The target is a YfcL family protein from Alteromonadaceae.

Target sequence: MSHQQLEAFIQQAESQLDSVVDTGTDDELFIAGYLHGHFSLVVSQALSSEQASIETLDKLLCANLDSAFAQKELEPEDQQKVLLLWQSLVNNPSS

Starting antibody Fv, numbered sequentially along each chain: VH: QVQLVQSGAEVKKPGASVKVSCKAFGYTFTDYPIHWVRQAPGQGLEWVGWINPNSGNTNYAQKFQGRVTMTRDTSISTAYMELSRLRSDDTAVYYCARFEPSKVALGIWGQGTMVTVSS VL: DIQMTQSPSSVSASVGDRVTIACRASESITIMLNWYQQRPGKAPQLLIYAASNLESGVPSRFSGSGSGTDFTLTINSLQPEDFATYYCQQSMGGRWTFGGGTKLEIK

Predicted structure:
């Protein structure tokens, strides 16, 4: 059950992130691209985990982003935008 | 102006059901999830759940699973929350609120609907 | 579900005072913490989102801070209109929860 929900969520999230390419401002494209890159790094790990769920994906991505933010690649304002975008996807699933 | 307008106060007996409406104005109703939050007299805020008006998908707090049903009618930009098998501790003001995707927060609130459950 | 513990439950203060309200999450919520103000007889209003961002129209005497599990709302130079109850609320994941509230009373 949760594995199927995870696969559906991943497809939805990728679609929403991809749509920013066509309709987003330059800032929105940057934030979405950054999130999408880190999301892609953890998707296969979440799918192959023993507890393949949206919750597992969320925890993996947040840990990955925390590590990336520690490297100071983004200003704090942009770090917040990345986290807000991610939680917007988790809390507003389109169907 | 963006606003949410809720139905009027309700008085119910234990065991009955109540259905509260929340009509959206001034924005595209299907673009924003609607959350429901309640507040018993003199008490704090309690999250009930949300509905995505575009898909009809819902998510309920565990406490309300099996007793709450959230629906919508997109033709009249209205969300509904129905609570069944009412008991006295369901007496509360019920708020609808709009989810703000850029903030991940509730930015626009209805005026509230008082639901009183008494024998 | 993530439990939110808010303290104090009430505080009495004078106009011009600095007031600090704490909110603790039972597990990390990163920056996903909102603050709401509720004046007597009114619906709540969003005050601060994502721990530290002021909602439009909110006076700069309000500020929020924190990440992870520990968060703070601060009101500098308290005004009479700040008499209200304040709620923290986590928006991490799929099921949201509120803190118990802090009632701010003017002496």
């Amino acid at each position: 059950m949760s594995h199927q929900q995870l696969e559906a969520f991943i497809q939805q999230a990728e679609s929403q992130l991809d749509s920013v390419v066509d309709t987003g401002t330059d800032d929105e494209l940057f934030i979405a691209g950054y999130l999408h890159g880190h999301f892609s790094l953890v998707v296969s790990q979440a799918l192959s985990s023993e507890q393949a769920s949206i919750e597992t994906l969320d925890k993996l991505l947040c840990a990955n982003l925390d590590s990336a933010f520690a490297q100071k690649e983004l200003e704090p304002e942009d770090q917040q935008k990345v986290l807000l975008l991610w939680q917007s996807l988790v809390n507003n699933p389109s169907s | 102006q963006v606003q949410l307008v809720q139905s009027g106060a309700e008085v119910k007996k234990p065991g009955a059901s109540v259905k509260v409406s929340c009509k959206a104005f001034g924005y595209t109703f299907t673009d924003y999830p609607i959350h429901w939050v309640r507040q018993a007299p003199g008490q704090g805020l309690e999250w009930v759940g949300w509905i995505n008006p575009n898909s009809g998908n819902t998510n309920y707090a565990q406490k309300f699973q099996g007793r709450v049903t959230m629906t919508r009618d997109t033709s009249i930009s209205t969300a509904y929350m129905e609570l069944s098998r009412l008991r006295s501790d369901d007496t509360a003001v019920y708020y609808c609120a709009r989810f703000e995707p850029s903030k991940v927060a509730l930015g626009i609130w209805g005026q509230g609907t008082m639901v009183t459950v008494s024998s | 579900d993530i439990q939110m513990t808010q303290s104090p439950s009430s505080v009495s203060a004078s106009v011009g005072d600095r007031v600090t309200i704490a909110c603790r999450a039972s597990e990390s919520i990163t920056i996903m913490l909102n603050w709401y103000q509720q004046r007597p007889g009114k619906a709540p209003q969003l005050l601060i989102y994502a721990a530290s961002n002021l909602e439009s129209g909110v006076p700069s005497r309000f500020s929020g801070s924190g990440s992870g599990t520990d968060f703070t709302l601060t009101i500098n130079s308290l005004q009479p209109e700040d008499f209200a109850t304040y709620y923290c609320q986590q928006s991490m994941g799929g099921r949201w929860t509120f803190g118990g509230g802090t009632k701010l009373e003017i002496k």

Every structure and binding outcome here is a computed prediction, and none has been measured.

Which direction does binding move with heavy-chain Pro101 to Thr and light-chain Asn53 to Gln?

Prediction: Sharply downward. In the starting design, Pro101 grazes target Ser88 and Asn92, while Asn53 hydrogen-bonds to target Gln80. Glutamine keeps the amide but reaches farther, and threonine frees a backbone that proline restrains. Either could disturb the fit, but the mutant has no reliable bound position to show which.

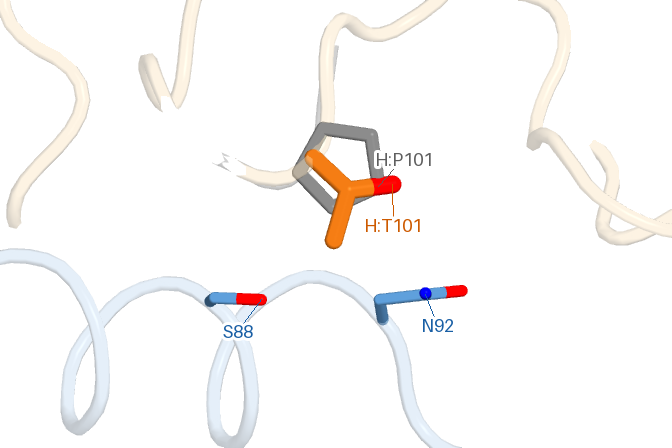
Heavy-chain Pro101 to Thr, overlaid on the earlier pose near target Ser88 and Asn92, with the old side chain gray, the new one orange and target residues blue. Each close-up shows one of several predicted models, with close polar atoms joined by dashes; only those that persist from model to model count as bonds in the text.

Could heavy-chain Asn52 to Gly and Phe99 to Tyr weaken the interaction with the target?

Prediction: Yes, they likely weaken it greatly. Asn52 hydrogen-bonds to target Asn92 and the backbone of Pro93, and Phe99 rests against target Asn91 and Asn92. Glycine has no side chain to form such bonds, and tyrosine adds a hydroxyl that may not fit. The mutant cannot be placed with confidence, so both explanations are inferences.

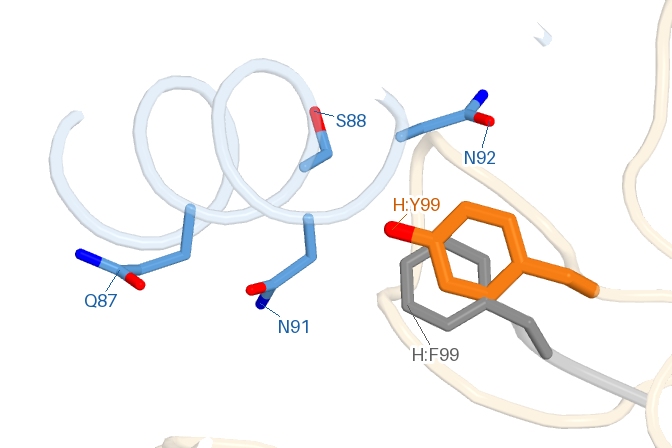
Heavy-chain Phe99 to Tyr, with target Gln87, Ser88, Asn91 and Asn92.

Do heavy-chain Phe99 to His and light-chain Ser91 to Gln make the antibody less effective at binding?

Prediction: Yes, far less effective. Histidine puts a smaller, more polar ring where Phe99 meets target Asn91 and Asn92. Light-chain Ser91 bonds to target Asn91 through its backbone, which a longer side chain might displace. No dependable complex emerges to test either idea.

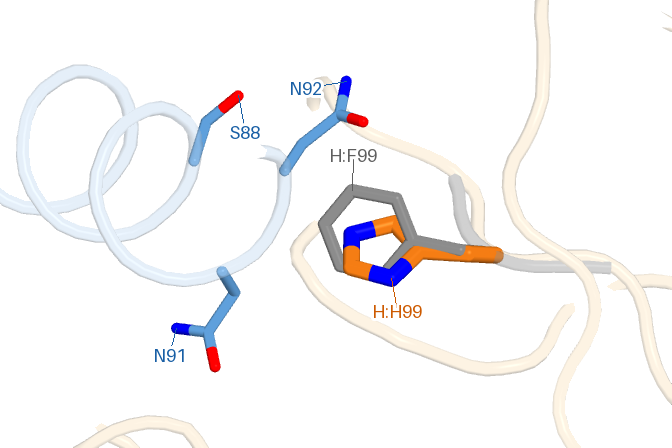
Heavy-chain Phe99 to His, overlaid on the earlier pose beside target Ser88, Asn91 and Asn92.

May I ask whether light-chain Ile31 to Thr and Trp96 to Tyr are bad news for binding?

Prediction: Yes, very bad news. Ile31 lies against target Gln80 and Leu83, and Trp96 both touches and hydrogen-bonds to target Asn91. Each replacement offers less nonpolar surface, and tyrosine holds its hydrogen-bond donor in a different place. That may explain the loss, though the new contacts are uncertain.

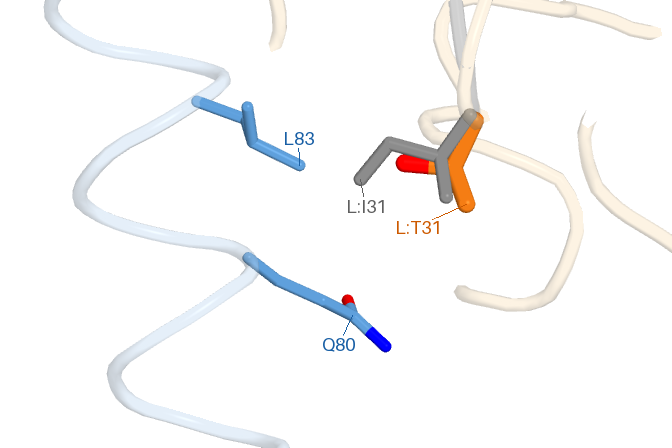
Light-chain Ile31 to Thr, overlaid on the earlier pose beside target Gln80 and Leu83.

Which way does binding move with heavy-chain Asn52 to Pro and Pro101 to Leu?

Prediction: Steeply downward. Proline removes the amide at position 52, which bonds to target Asn92 and Pro93, and it may also bend CDR-H2. Leucine brings hydrophobic bulk near polar target Ser88 and Asn92. With no convincing bound arrangement, the damage cannot be traced to either one.

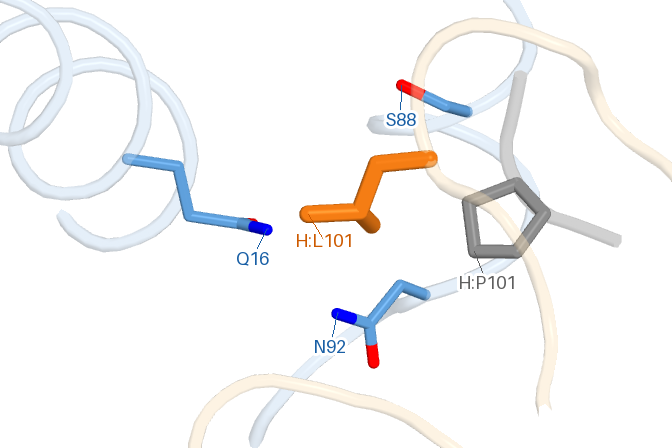
Heavy-chain Pro101 to Leu, with target Gln16, Ser88 and Asn92.

Could heavy-chain Pro101 to Asn and light-chain Met92 to Trp weaken the interaction?

Prediction: Yes, they likely weaken it. Pro101 has only glancing contacts to lose, while Met92 sits against target Cys62. A broad, rigid indole may fit there less easily than flexible methionine, but the mutant's placement is unresolved. The starting design remains the best design so far.

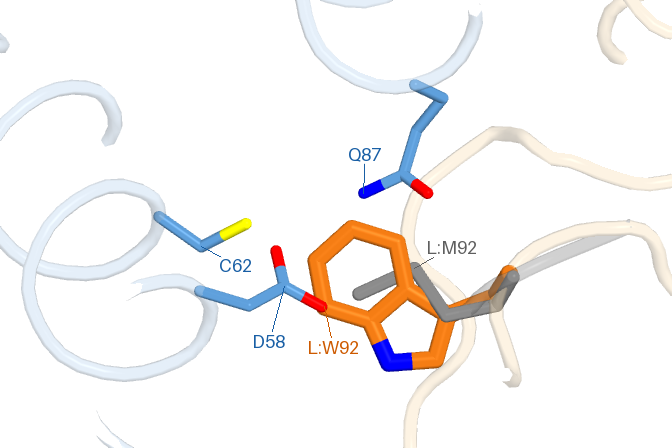
Light-chain Met92 to Trp, overlaid on the earlier pose near target Asp58, Cys62 and Gln87.

Do heavy-chain Trp50 to Tyr and Pro101 to Glu render the antibody less effective at binding?

Prediction: No, more effective. Trp50 leans on target Pro93, whereas the smaller Tyr50 only brushes target Asn91 and Pro93. Glu101, like the proline before it, just reaches target Ser88 and Asn92. These contacts do not explain the gain. Both mutations are carried forward into the best design so far.

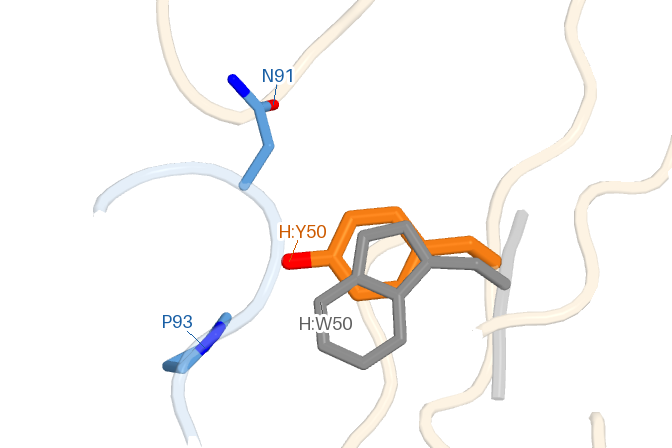
Heavy-chain Trp50 to Tyr, with target Asn91 and Pro93.

If you don't mind my asking, are light-chain Ile31 to Val and Gly93 to Gln bad news for binding?

Prediction: Yes, seriously bad news. Valine shortens the side chain that meets target Gln80 and Leu83. Gly93 uses its backbone to hydrogen-bond to target Gln87 and Asn91, a close approach that may depend on glycine's small size and flexibility. The mutant yields no trustworthy complex to confirm this.

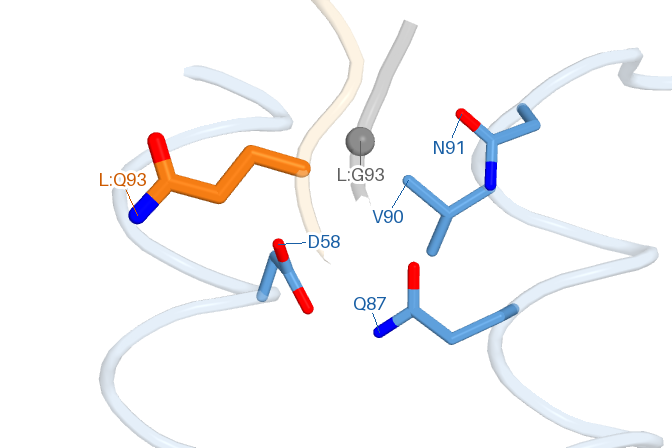
Light-chain Gly93 to Gln, with target Asp58, Gln87, Val90 and Asn91.

In which direction does binding move with heavy-chain Pro33 to Asn and light-chain Met32 to Ile?

Prediction: Upward. Pro33 simply rests on target Asn92, but Asn33 hydrogen-bonds to target Ser94 and to the backbone of target Asn91 and Asn92. An amide suits a loop whose backbone groups are available for pairing. Ile32 keeps methionine's contact with target Gln87 but loses the one with Leu84 in this model. The new bonds are a plausible source of the gain, although neither mutation is tested alone. Both are kept.

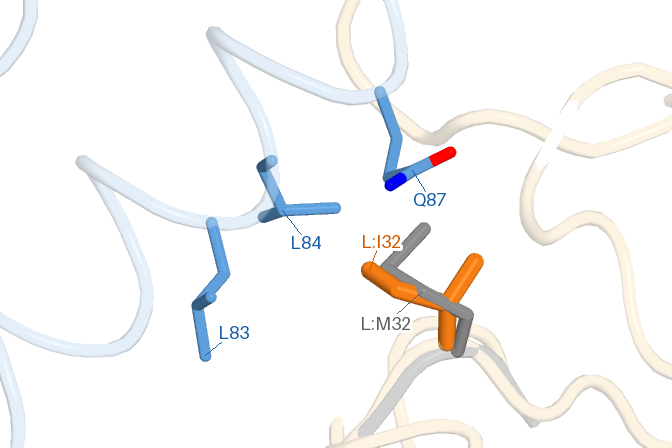
Light-chain Met32 to Ile, with target Leu83, Leu84 and Gln87.

Could heavy-chain Tyr50 to Arg and Asn54 to His weaken the hold on the target?

Prediction: Yes, they probably do. In the best design so far, Tyr50 lies against target Asn92, while Arg50 merely skims target Asn91. Asn54 has faint contacts with target Ser94 and Ser95, and His54 makes none consistently. Trading a well-seated ring for a flexible, charged chain may account for part of the decline.

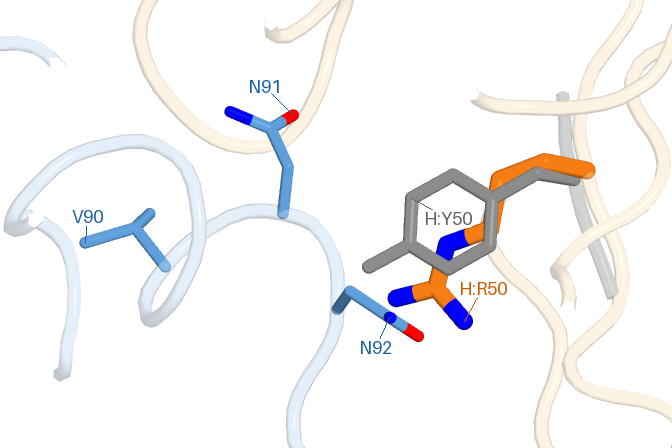
Heavy-chain Tyr50 to Arg, with target Val90, Asn91 and Asn92.

Do heavy-chain Tyr50 to Trp and Phe99 to Tyr leave the antibody less effective at binding?

Prediction: Yes, much less effective. Tyr50 contacts target Asn92 and Phe99 contacts target Asn91, and with both side chains enlarged, no clear binding position emerges. Tryptophan is accommodated in the starting design, whereas Tyr99 now appears in a second large loss. That casts suspicion on the added hydroxyl without isolating it.

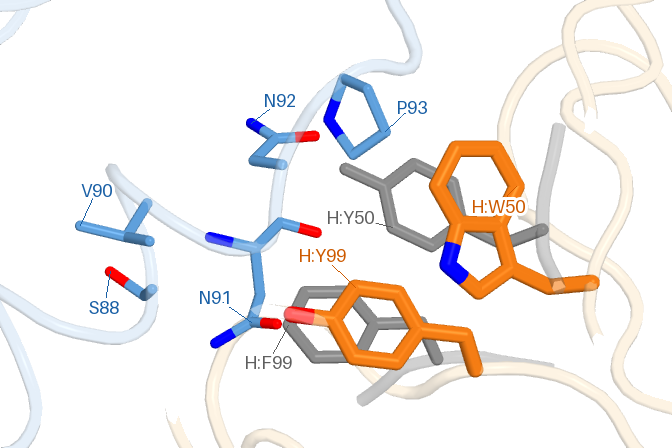
Heavy-chain Phe99 to Tyr and Tyr50 to Trp, with target Ser88 and Val90 through Pro93.

Might I ask whether heavy-chain Tyr32 to His and Asn57 to Tyr are bad news for binding?

Prediction: No, they are good news. Heavy-chain position 32 only grazes target Ser94 with either ring. Asn57 scarcely reaches target Asn92, but Tyr57 settles against it. An aromatic face can cover a flat amide group, so this added packing may be what helps, though the pair is judged together. Both mutations join the best design so far.

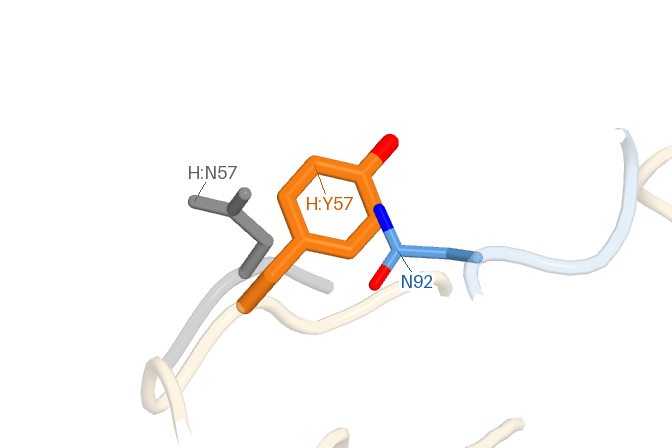
Heavy-chain Asn57 to Tyr, with target Asn92.

Where does binding go with heavy-chain Tyr50 to Lys and light-chain Gly94 to Arg?

Prediction: Far downward. Lys50 exchanges tyrosine's packing against target Asn92 for a hydrogen bond to the backbone of target Asn91. Arg94 presses against target Ile54 and Val90, where glycine only brushes Val90. New contacts need not make a better interface: losing the ring, or partly burying positive charges, may cost more than they return.

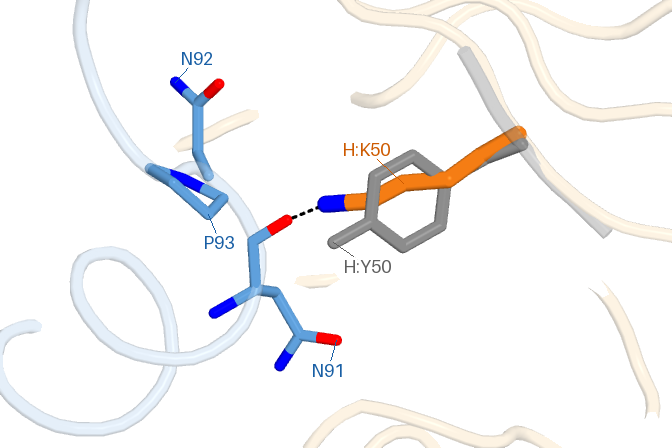
Heavy-chain Tyr50 to Lys, with target Asn91, Asn92 and Pro93.

Could heavy-chain Asn52 to Arg and Glu101 to Phe weaken the interaction?

Prediction: Yes, probably by a wide margin. In the best design so far, Glu101 lies against target Pro93 and hydrogen-bonds to Ser95 and the backbone of Ser94 and Ser95. Phe101 instead contacts target Ser88, Leu89 and Asn92, bonding to Ser88 through its own backbone. Arg52 bonds to target Asn92 and the Pro93 backbone, but lacks asparagine's hold on Ser94 and the Asn92 backbone.

Farther away, light-chain Glu27 loses its salt bridge to target Lys59, light-chain Thr30 leaves target Cys62, and light-chain Asn53 releases target Gln80. Heavy-chain Val104 and light-chain Gly94 gain contacts with target Asn91. Together these changes suggest that the whole antibody shifts.

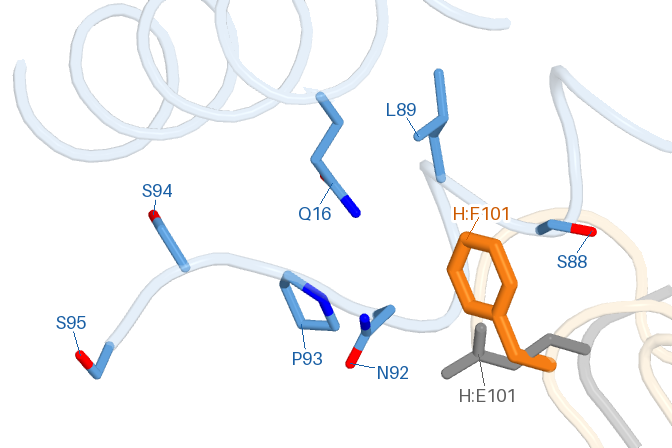
Heavy-chain Glu101 to Phe, with target Ser88, Leu89 and Asn92 through Ser95.

Do heavy-chain Asn33 to Ser and Glu101 to Trp make the antibody less effective at binding?

Prediction: Yes, far less effective. Ser33 bonds to target Asn92 but lacks asparagine's bonds to the target backbone. Trp101 abandons target Pro93 through Ser95 for Leu85 and Ser88 on the helix. Although heavy-chain Phe99 gains contact with target Asn92, the light chain loses contacts with target Lys59, Cys62 and Leu83. Again, a large ring seems a poor substitute for a carboxylate that bonds to the target's tail.

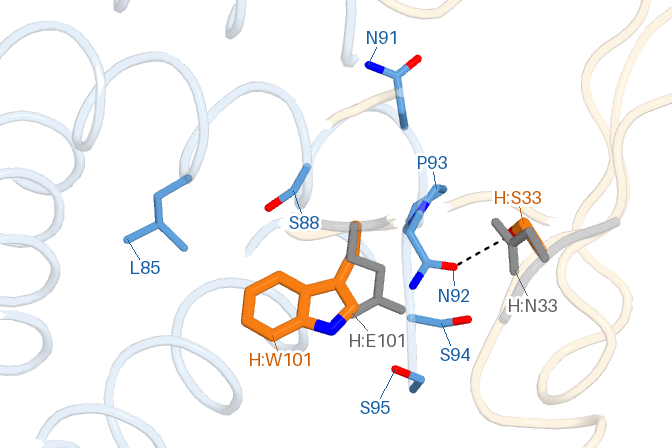
Heavy-chain Glu101 to Trp and Asn33 to Ser, with target Leu85, Ser88 and Asn91 through Ser95.

May I ask whether heavy-chain Asn54 to Arg and Val104 to Thr spell bad news for binding?

Prediction: Yes, they are bad news. Asn54 just reaches target Ser94, and Arg54 finds no lasting partner. Val104 fits against target Leu84, Gln87 and Ser88, whereas Thr104 only skims these and Asn91. Threonine has nearly valine's shape, with a hydroxyl replacing a methyl, so the looser contact suggests a preference for a nonpolar group.

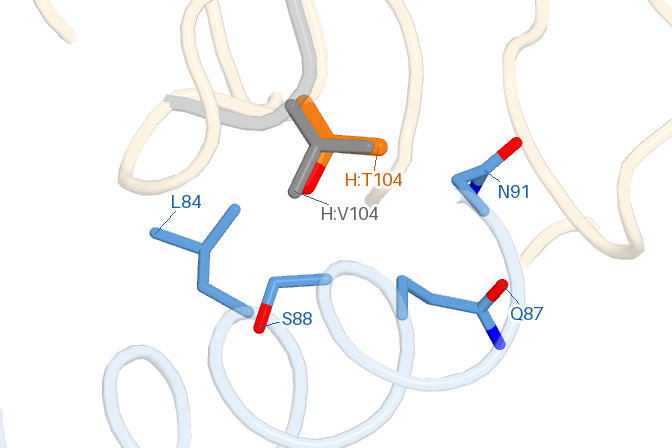
Heavy-chain Val104 to Thr, with target Leu84, Gln87, Ser88 and Asn91.

Which direction does binding move with heavy-chain Asn33 to Tyr and light-chain Asn53 to Ser?

Prediction: Strongly downward. Asn33 bonds to the backbone of target Asn91 and Asn92, and Asn53 bonds to target Gln80. Tyrosine may be too bulky for the first role and serine too short for the second, but the mutant's position on the target is too uncertain to tell.

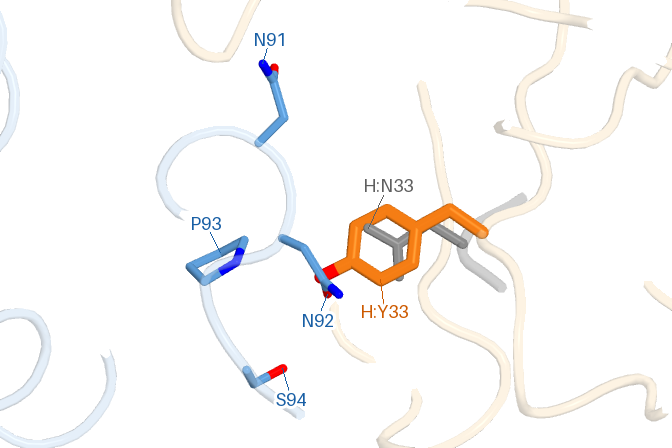
Heavy-chain Asn33 to Tyr, with target Asn91 through Ser94.

Which design comes out best overall?

It combines heavy-chain Tyr32 to His, Pro33 to Asn, Trp50 to Tyr, Asn57 to Tyr and Pro101 to Glu with light-chain Met32 to Ile. It is predicted to bind far better than the starting design, with moderate confidence in the modelled interface.

Its sequence: VH: QVQLVQSGAEVKKPGASVKVSCKAFGYTFTDHNIHWVRQAPGQGLEWVGYINPNSGYTNYAQKFQGRVTMTRDTSISTAYMELSRLRSDDTAVYYCARFEESKVALGIWGQGTMVTVSS VL: DIQMTQSPSSVSASVGDRVTIACRASESITIILNWYQQRPGKAPQLLIYAASNLESGVPSRFSGSGSGTDFTLTINSLQPEDFATYYCQQSMGGRWTFGGGTKLEIK

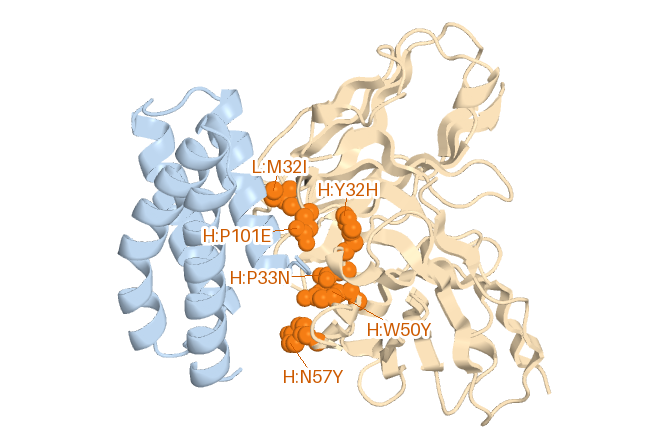
The whole final complex, with the target pale blue, the antibody pale orange and side chains that differ from the start as orange spheres.

What does this target want from a binder?

The predictions favor well-placed polar groups along the target's tail, from Asn91 to Ser95: asparagine at heavy-chain 33 and 52, and glutamate at heavy-chain 101. They also favor aromatic rings around the target's two asparagines there, with heavy-chain Tyr50 and Tyr57 on Asn92, and heavy-chain Phe99 and light-chain Trp96 on Asn91.

Along the target helix from Gln80 to Ser88, they favor modest nonpolar side chains, supplied by heavy-chain Val104 and light-chain Ile31, Ile32 and Ala50. Light-chain Ser91 and Gly93 appear best kept small so their backbones can bond to the target. Light-chain Asn53 adds a hydrogen bond to target Gln80, and light-chain Glu27 a salt bridge to target Lys59.

In the heavy chain, the predictions argue against positive charge at 50, replacing the asparagines at 33 and 52, a more polar ring at 99, large hydrophobic residues at 101 and a hydroxyl at 104. In the light chain, they discourage shrinking Ile31 or replacing Asn53. Because every mutation comes paired with another, each single-position preference remains an inference.